Design review of a minibinder against probable endonuclease lcl3

The starting design is an 84-residue minibinder with three helices, set against an arginine-rich face of the TNase-like domain of probable endonuclease lcl3 from Neosartorya fischeri. All structures and binding outcomes here are computed, and none has been tested experimentally.

Target sequence: RSLLGQVTSVGDGDNFRIYHTPGGRLAGWGWLPWKKIPTSKKELRDKTVHIRLAGIDAPELAHFGRPEQPFAREAHQWLTSYLLGRRVRAYIHRPDQYQRAVASVYVRRLLDFPPLRRRDVSYEMLKRGLATVYEAKIGAEFGGEAMERKYKKAEWWAKLRGVGLWKD

Starting design: DDLDPDDFTTEELFAIFKYRADMLFAILNSEDRDMEDMDDLFDSLLQLSAIFRARAKKDGSALPYFRDSQDIIADFLSEYAASQ

Predicted structure:
Amino acid sequence: RSLLGQVTSVGDGDNFRIYHTPGGRLAGWGWLPWKKIPTSKKELRDKTVHIRLAGIDAPELAHFGRPEQPFAREAHQWLTSYLLGRRVRAYIHRPDQYQRAVASVYVRRLLDFPPLRRRDVSYEMLKRGLATVYEAKIGAEFGGEAMERKYKKAEWWAKLRGVGLWKD
Amino acid sequence: DDLDPDDFTTEELFAIFKYRADMLFAILNSEDRDMEDMDDLFDSLLQLSAIFRARAKKDGSALPYFRDSQDIIADFLSEYAASQ
Repeated sequence: RSLLGQVTSVGDGDNFRIYHTPGGRLAGWGWLPWKKIPTSKKELRDKTVHIRLAGIDAPELAHFGRPEQPFAREAHQWLTSYLLGRRVRAYIHRPDQYQRAVASVYVRRLLDFPPLRRRDVSYEMLKRGLATVYEAKIGAEFGGEAMERKYKKAEWWAKLRGVGLWKD
Repeated sequence: DDLDPDDFTTEELFAIFKYRADMLFAILNSEDRDMEDMDDLFDSLLQLSAIFRARAKKDGSALPYFRDSQDIIADFLSEYAASQ
């Protein structure tokens, strides 16, 4: 099952929140006066879905008791620039222990060619060395074995090129 | 990796707009309507039109592009509504 929504906030480099917009722009979301997508924290409270990107683990920002991991700010900034305010489709695999939806997330970029190209967000982060493949479990974290192989290959190429996390 | 609209002239962005509008109308008139593709193309037309509007506020030469984009969007919405 999938959710179509707009990204309203980005947590670390592997999680964000979406506001569900069933039917998308054609149903009026984001341009009809009675279908505005809320922007304030007050209006968004308890109305968003917390998404965890499938198949990857991004470095964590600093939080109580733990320092910021290397490249955590870079991953967060990239994901924010890439997704904040944008429409995404999340294919939900399972909930996790933190009440997040573990999902494969796709976005389409305004000037991409071909125009209907879908970008797998987890894959794009791996390609750039902003995340690592999550090794602990199979299937549920990748959406299938073919996707796991694709993610491992993307990580391998990032390592070979020495980008992001793999620098020095 | 991502193309920036600021690197394109308004004329170039309008050529992209028209190409995507042609795709959107083609899908609307097809027997195998893909609603996700239609929604994505419609969203891209809205975003490009907003860029034309913003440029027109600073440079009057962009105004015809904004007006033309709004006419095309209105034409699409009229046909979409009639097909429902």

The binder's helix 2 presents Glu36, Asp39, Asp40 and Asp43 to target Arg25, Arg87, Arg89 and Arg108. Hydrophobic contacts accompany this charged center. The binder's N-terminal loop, helix 1 and part of helix 2 cover a target loop bearing Leu110, Leu111, Pro115 and Leu116, while helices 2 and 3 meet target Leu26 and Trp31. Each variant is built on the best design so far, called the baseline, and all substitutions are in the binder.

The first variant changes Phe42 to Ile, Gln47 to Tyr, Phe76 to Ile and Tyr80 to Ile, and it is predicted to bind far worse than the baseline. In helix 2, Phe42 lies against target Arg25, Leu26 and Trp31, whereas Ile42 only grazes Arg25 and Leu26. The isoleucines in helix 3 give up most contact with target Leu26. Tyr47 keeps target Leu110 and adds Leu111, though other packing on Leu111 is lost. Removing the aromatic rings is the likely cost, but no substitution is isolated.

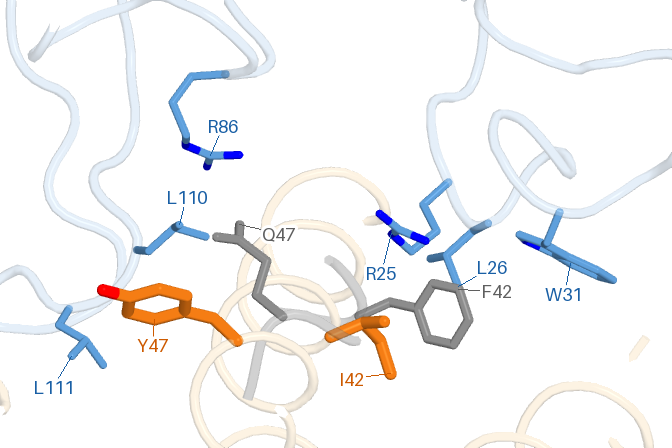
Phe42 to Ile and Gln47 to Tyr, with old side chains in gray, new ones in orange, and target residues including Leu26, Trp31 and Leu110 in blue. The close-ups each come from a single predicted structure, whose polar contacts are dashed; a bond that most other predictions lack is treated as absent in the text.

The interaction made by the variant with Asp39 to Gln and Phe76 to Ile loses a great deal of predicted strength. Asp39 normally nestles against target Gly24, hydrogen bonds to the backbone of target Arg25 and Leu26, and pairs with target Arg87. Glutamine is longer and uncharged, so it probably fits poorly. This variant cannot be placed reliably on the target, however, and either substitution could be responsible.

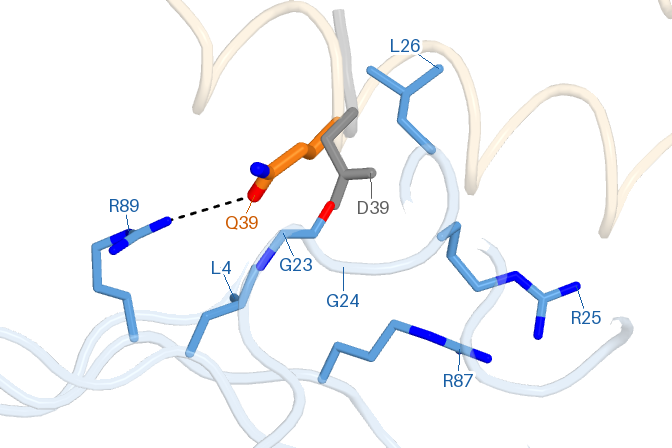
Asp39 to Gln, shown with target Gly24, Arg25, Leu26 and Arg87.

Upon changing Asp39 to Glu alone, the complex is predicted to form far less readily. Glu39 shifts to target Gly23 and Arg89, abandoning the backbone hydrogen bonds and the Arg87 salt bridge. Binder Asp40 also loses target Arg87, and binder Phe42 loses target Trp31. Since the charge is unchanged, the site appears to need aspartate's short reach.

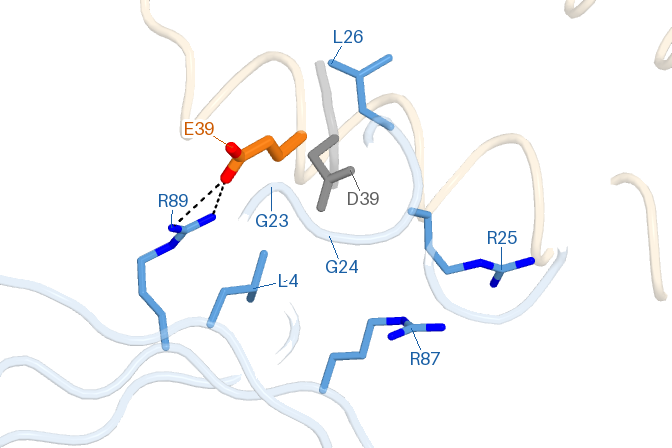
Asp39 to Glu beside target Gly23, Arg25, Leu26, Arg87 and Arg89.

The expected effect on affinity of Leu13 to Phe, Asp40 to Glu, Asp43 to Gln and Gln47 to Leu is strongly detrimental. Phe13 in helix 1 and Leu47 in helix 2 scarcely reach target Leu111 and Leu110, which their predecessors contact. Glu40 keeps its salt bridge to target Arg87 but not to Arg108, and Gln43 replaces salt bridges to target Arg25 and Arg87 with hydrogen bonds. Looser packing and reduced charge pairing may both contribute.

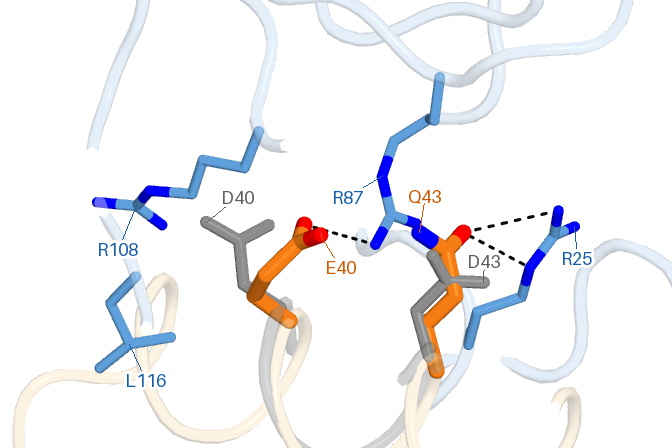
Asp40 to Glu and Asp43 to Gln among target Arg25, Arg87, Arg108 and Leu116.

Changing Pro5 to Phe weakens predicted affinity. Pro5, in the N-terminal loop, rests on target Leu111, which the larger phenylalanine only brushes. Binder Arg20 and Gln47 also lose contacts with target Leu110. Proline's rigidity may help shape the binder's loop for this surface.

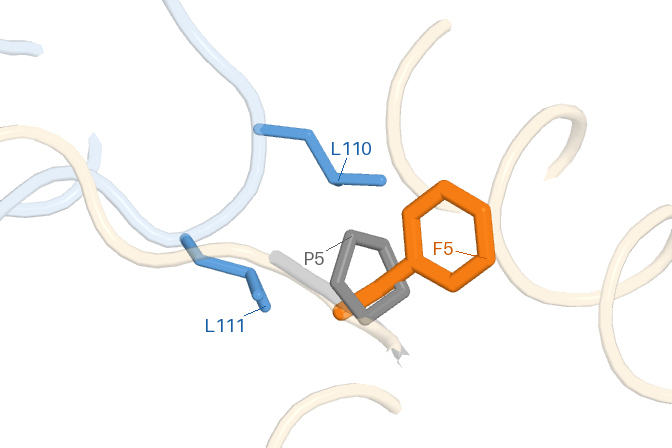
Pro5 to Phe near target Leu110 and Leu111.

With Glu79 changed to Arg, modeled binding appears enhanced. Neither side chain at this helix 3 position makes lasting contact with the target, and the only gain is a salt bridge elsewhere, between binder Asp2 and target Arg119. The local contacts do not explain the result. Arg79 enters the baseline.

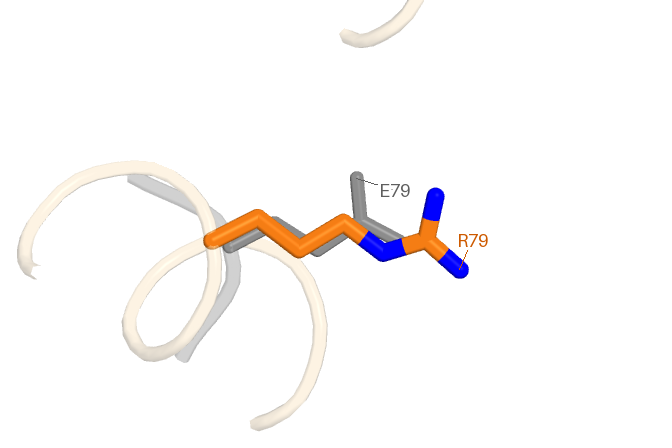
Glu79 to Arg, with no target residue close enough to be drawn.

The variant with Leu48 to Ile and Phe76 to Trp is predicted to bind worse than this baseline. Ile48 in helix 2 still meets target Leu110, and Trp76 still meets target Leu26. Elsewhere contacts are traded, with binder Leu13 losing target Leu111. The new shapes may disturb the fit, but no clear cause emerges.

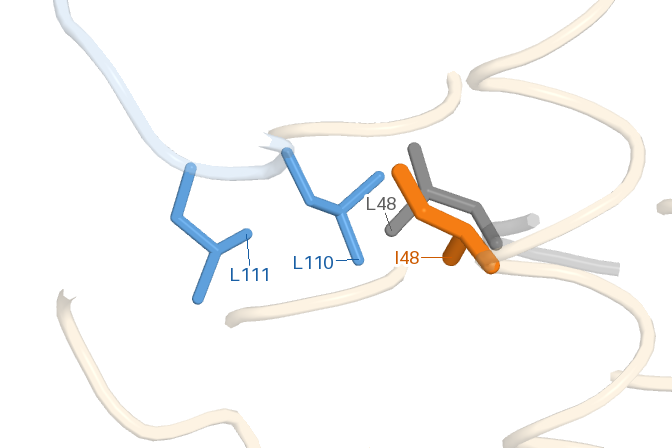
Leu48 to Ile next to target Leu110 and Leu111.

The interaction made by the variant with Glu36 to Asp and Gln47 to Glu gains predicted strength. Asp36 gives up packing against target Arg89 but keeps the salt bridge. Glu47 stays against target Leu110 and adds a salt bridge to target Arg86, although binder Asp40 loses its own to target Arg108. The new charge pair is a plausible source of the gain, but the substitutions are not tested separately. Both are carried forward.

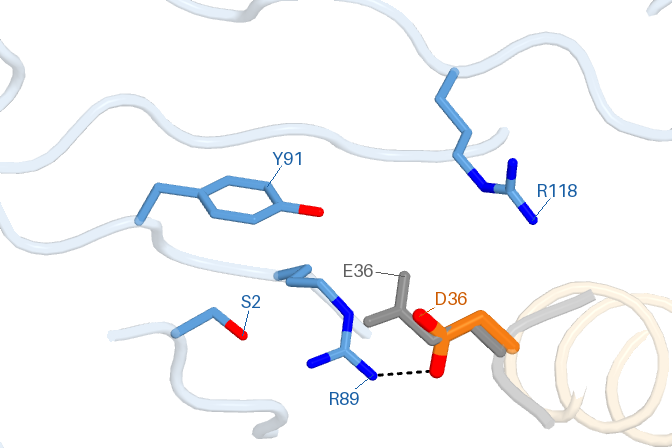
Glu36 to Asp with target Ser2, Arg89, Tyr91 and Arg118.

Upon changing Arg20 to Tyr, Ser49 to Asn, Phe66 to Tyr and Ser78 to Lys, the complex is expected to form about as readily as before. In helix 1, Arg20 hydrogen bonds to the backbone of target Leu110 and Asp112 but sits near the positive charge of target Arg108. Tyr20 removes that repulsion, bonds to the backbone of target Leu111 instead, and stays against target Pro115. These effects may cancel. The other substituted positions have no consistent target contact, and the baseline stands.

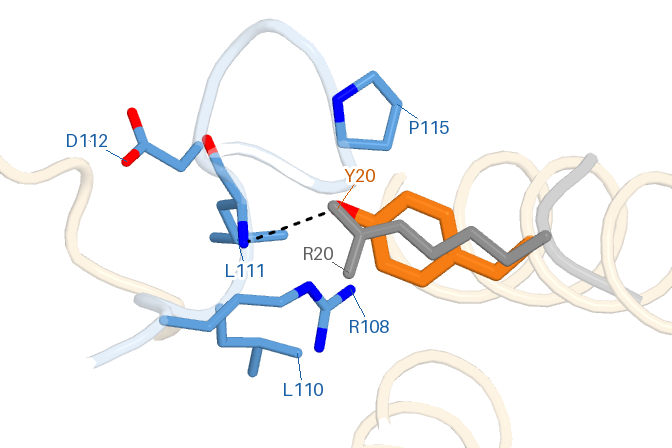
Arg20 to Tyr alongside target Arg108, Leu110, Leu111, Asp112 and Pro115.

For Asp1 to Gln, essentially no effect on affinity is expected. At the binder's N-terminus, Asp1 pairs with target Arg128 but lies close to the like charge of target Glu124. Gln1 merely skims target Arg119 and Arg128, so an attraction and a repulsion seem to disappear together. Asp1 is retained.

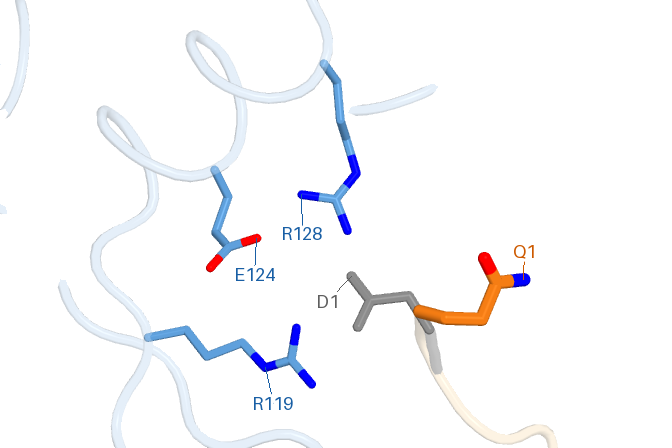
Asp1 to Gln near target Arg119, Glu124 and Arg128.

Combining Arg20 to Tyr, Ser49 to Asn, Leu77 to Tyr and Ala81 to Arg slightly improves predicted affinity. In helix 3, Leu77 contacts only target Trp31. Tyr77 keeps that contact, reaches target Leu26 and hydrogen bonds to its backbone, as a ring tipped with a hydroxyl is equipped to do. Tyr20 retains target Pro115 without arginine's backbone bonds or repulsion, while Asn49 and Arg81 make no stable contact. Elsewhere, binder Ile16 meets target Leu111 and binder Ser44 bonds to target Arg108. Tyr77 is a likely contributor, though it is not isolated. All four substitutions join the baseline.

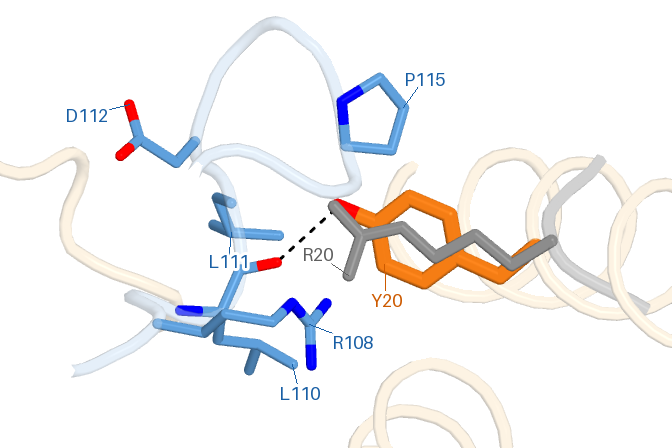
Arg20 to Tyr, shown with target Arg108, Leu111 and Pro115.

In the presence of Met35 to Phe, Ser44 to Met, Phe76 to Trp and Tyr77 to Phe, modeled binding appears diminished. In helix 2, Phe35 adds packing against target Gly23 and Leu26, and Met44 exchanges the hydrogen bond to target Arg108 for contact with Leu110 and Leu116. Trp76 remains on target Leu26, while Phe77 keeps only target Trp31. Binder Asp2 also lets go of target Arg109. The added hydrophobic contact may not repay the lost polar bonds.

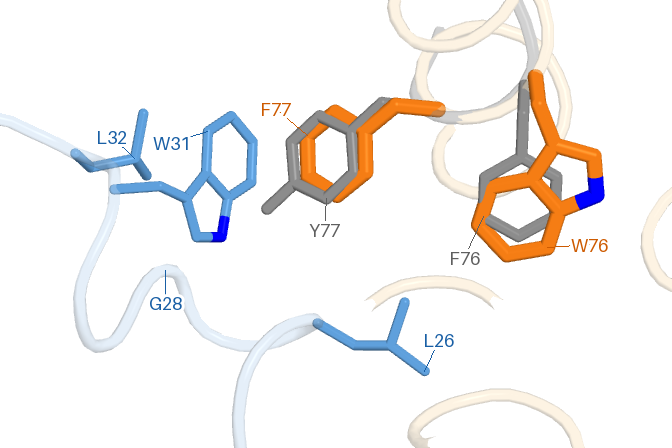
Tyr77 to Phe and Phe76 to Trp beside target Leu26, Gly28, Trp31 and Leu32.

The variant with Tyr19 to Ile, Asp39 to Glu, Arg53 to Glu and Tyr77 to Leu is predicted to bind worse. Ile19 in helix 1 loses target Pro115, Leu77 hardly reaches target Leu26 and Trp31, and position 53 stays out of the interface. Glu39 again turns toward target Arg89 and forfeits the backbone hydrogen bonds. Given its effect alone, it probably accounts for part of the loss.

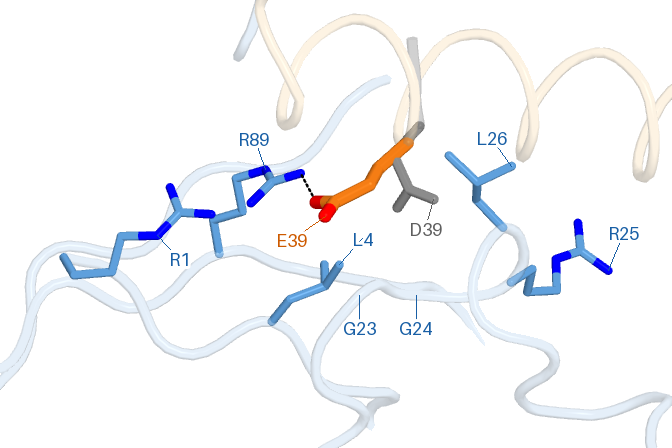
Asp39 to Glu among target Gly23, Arg25, Leu26 and Arg89.

Changing Asp43 to Tyr leaves predicted affinity about as it is. Tyrosine gives up the salt bridges to target Arg25 and Arg87 but still lies against both residues and hydrogen bonds to the Arg87 backbone. Binder Asp36 gains salt bridges to target Arg87 and Arg118, which may compensate. The baseline keeps Asp43.

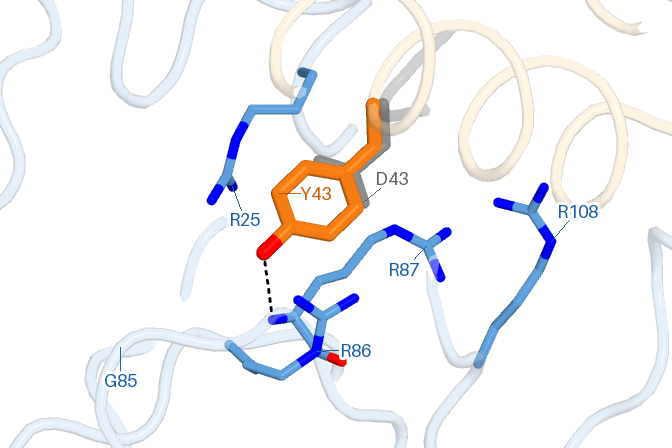
Asp43 to Tyr with target Arg25, Arg86, Arg87 and Arg108.

The best design overall carries Arg20 to Tyr, Glu36 to Asp, Gln47 to Glu, Ser49 to Asn, Leu77 to Tyr, Glu79 to Arg and Ala81 to Arg. It is predicted to bind far better than the starting design, and its interface is modeled with confidence.

Final design: DDLDPDDFTTEELFAIFKYYADMLFAILNSEDRDMDDMDDLFDSLLELNAIFRARAKKDGSALPYFRDSQDIIADFYSRYRASQ

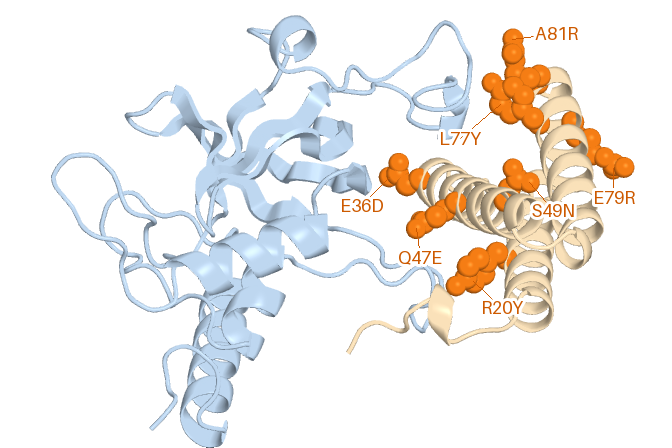
The whole final complex, with the target in pale blue, the binder in pale orange, and side chains that differ from the start as orange spheres.

The predictions favor an acidic helix 2 facing the target's arginines. The clearest preference is for aspartate at binder position 39, where it engages target Arg87 and the backbone of Arg25 and Leu26. Binder Asp36, Asp40 and Glu47 extend the charge pairing, Ser44 adds a hydrogen bond, and position 43 accepts either aspartate or tyrosine.

Around target Leu26 and Trp31, the favored binder residues are the aromatics Phe42, Phe76, Tyr77 and Tyr80, although that evidence comes from combined substitutions. Along the target loop from Leu110 to Leu116, the models favor keeping binder Pro5, and the best design adds packing from Leu13, Tyr19, Tyr20, Met23 and Leu48. Binder Arg79 is favored for reasons that remain unclear. The predictions argue against lengthening Asp39 or putting phenylalanine at position 5 and, less certainly, against exchanging interface aromatics for isoleucine, enlarging Phe76 to tryptophan, or trading the hydrogen bonds of Ser44 and Tyr77 for purely hydrophobic contact.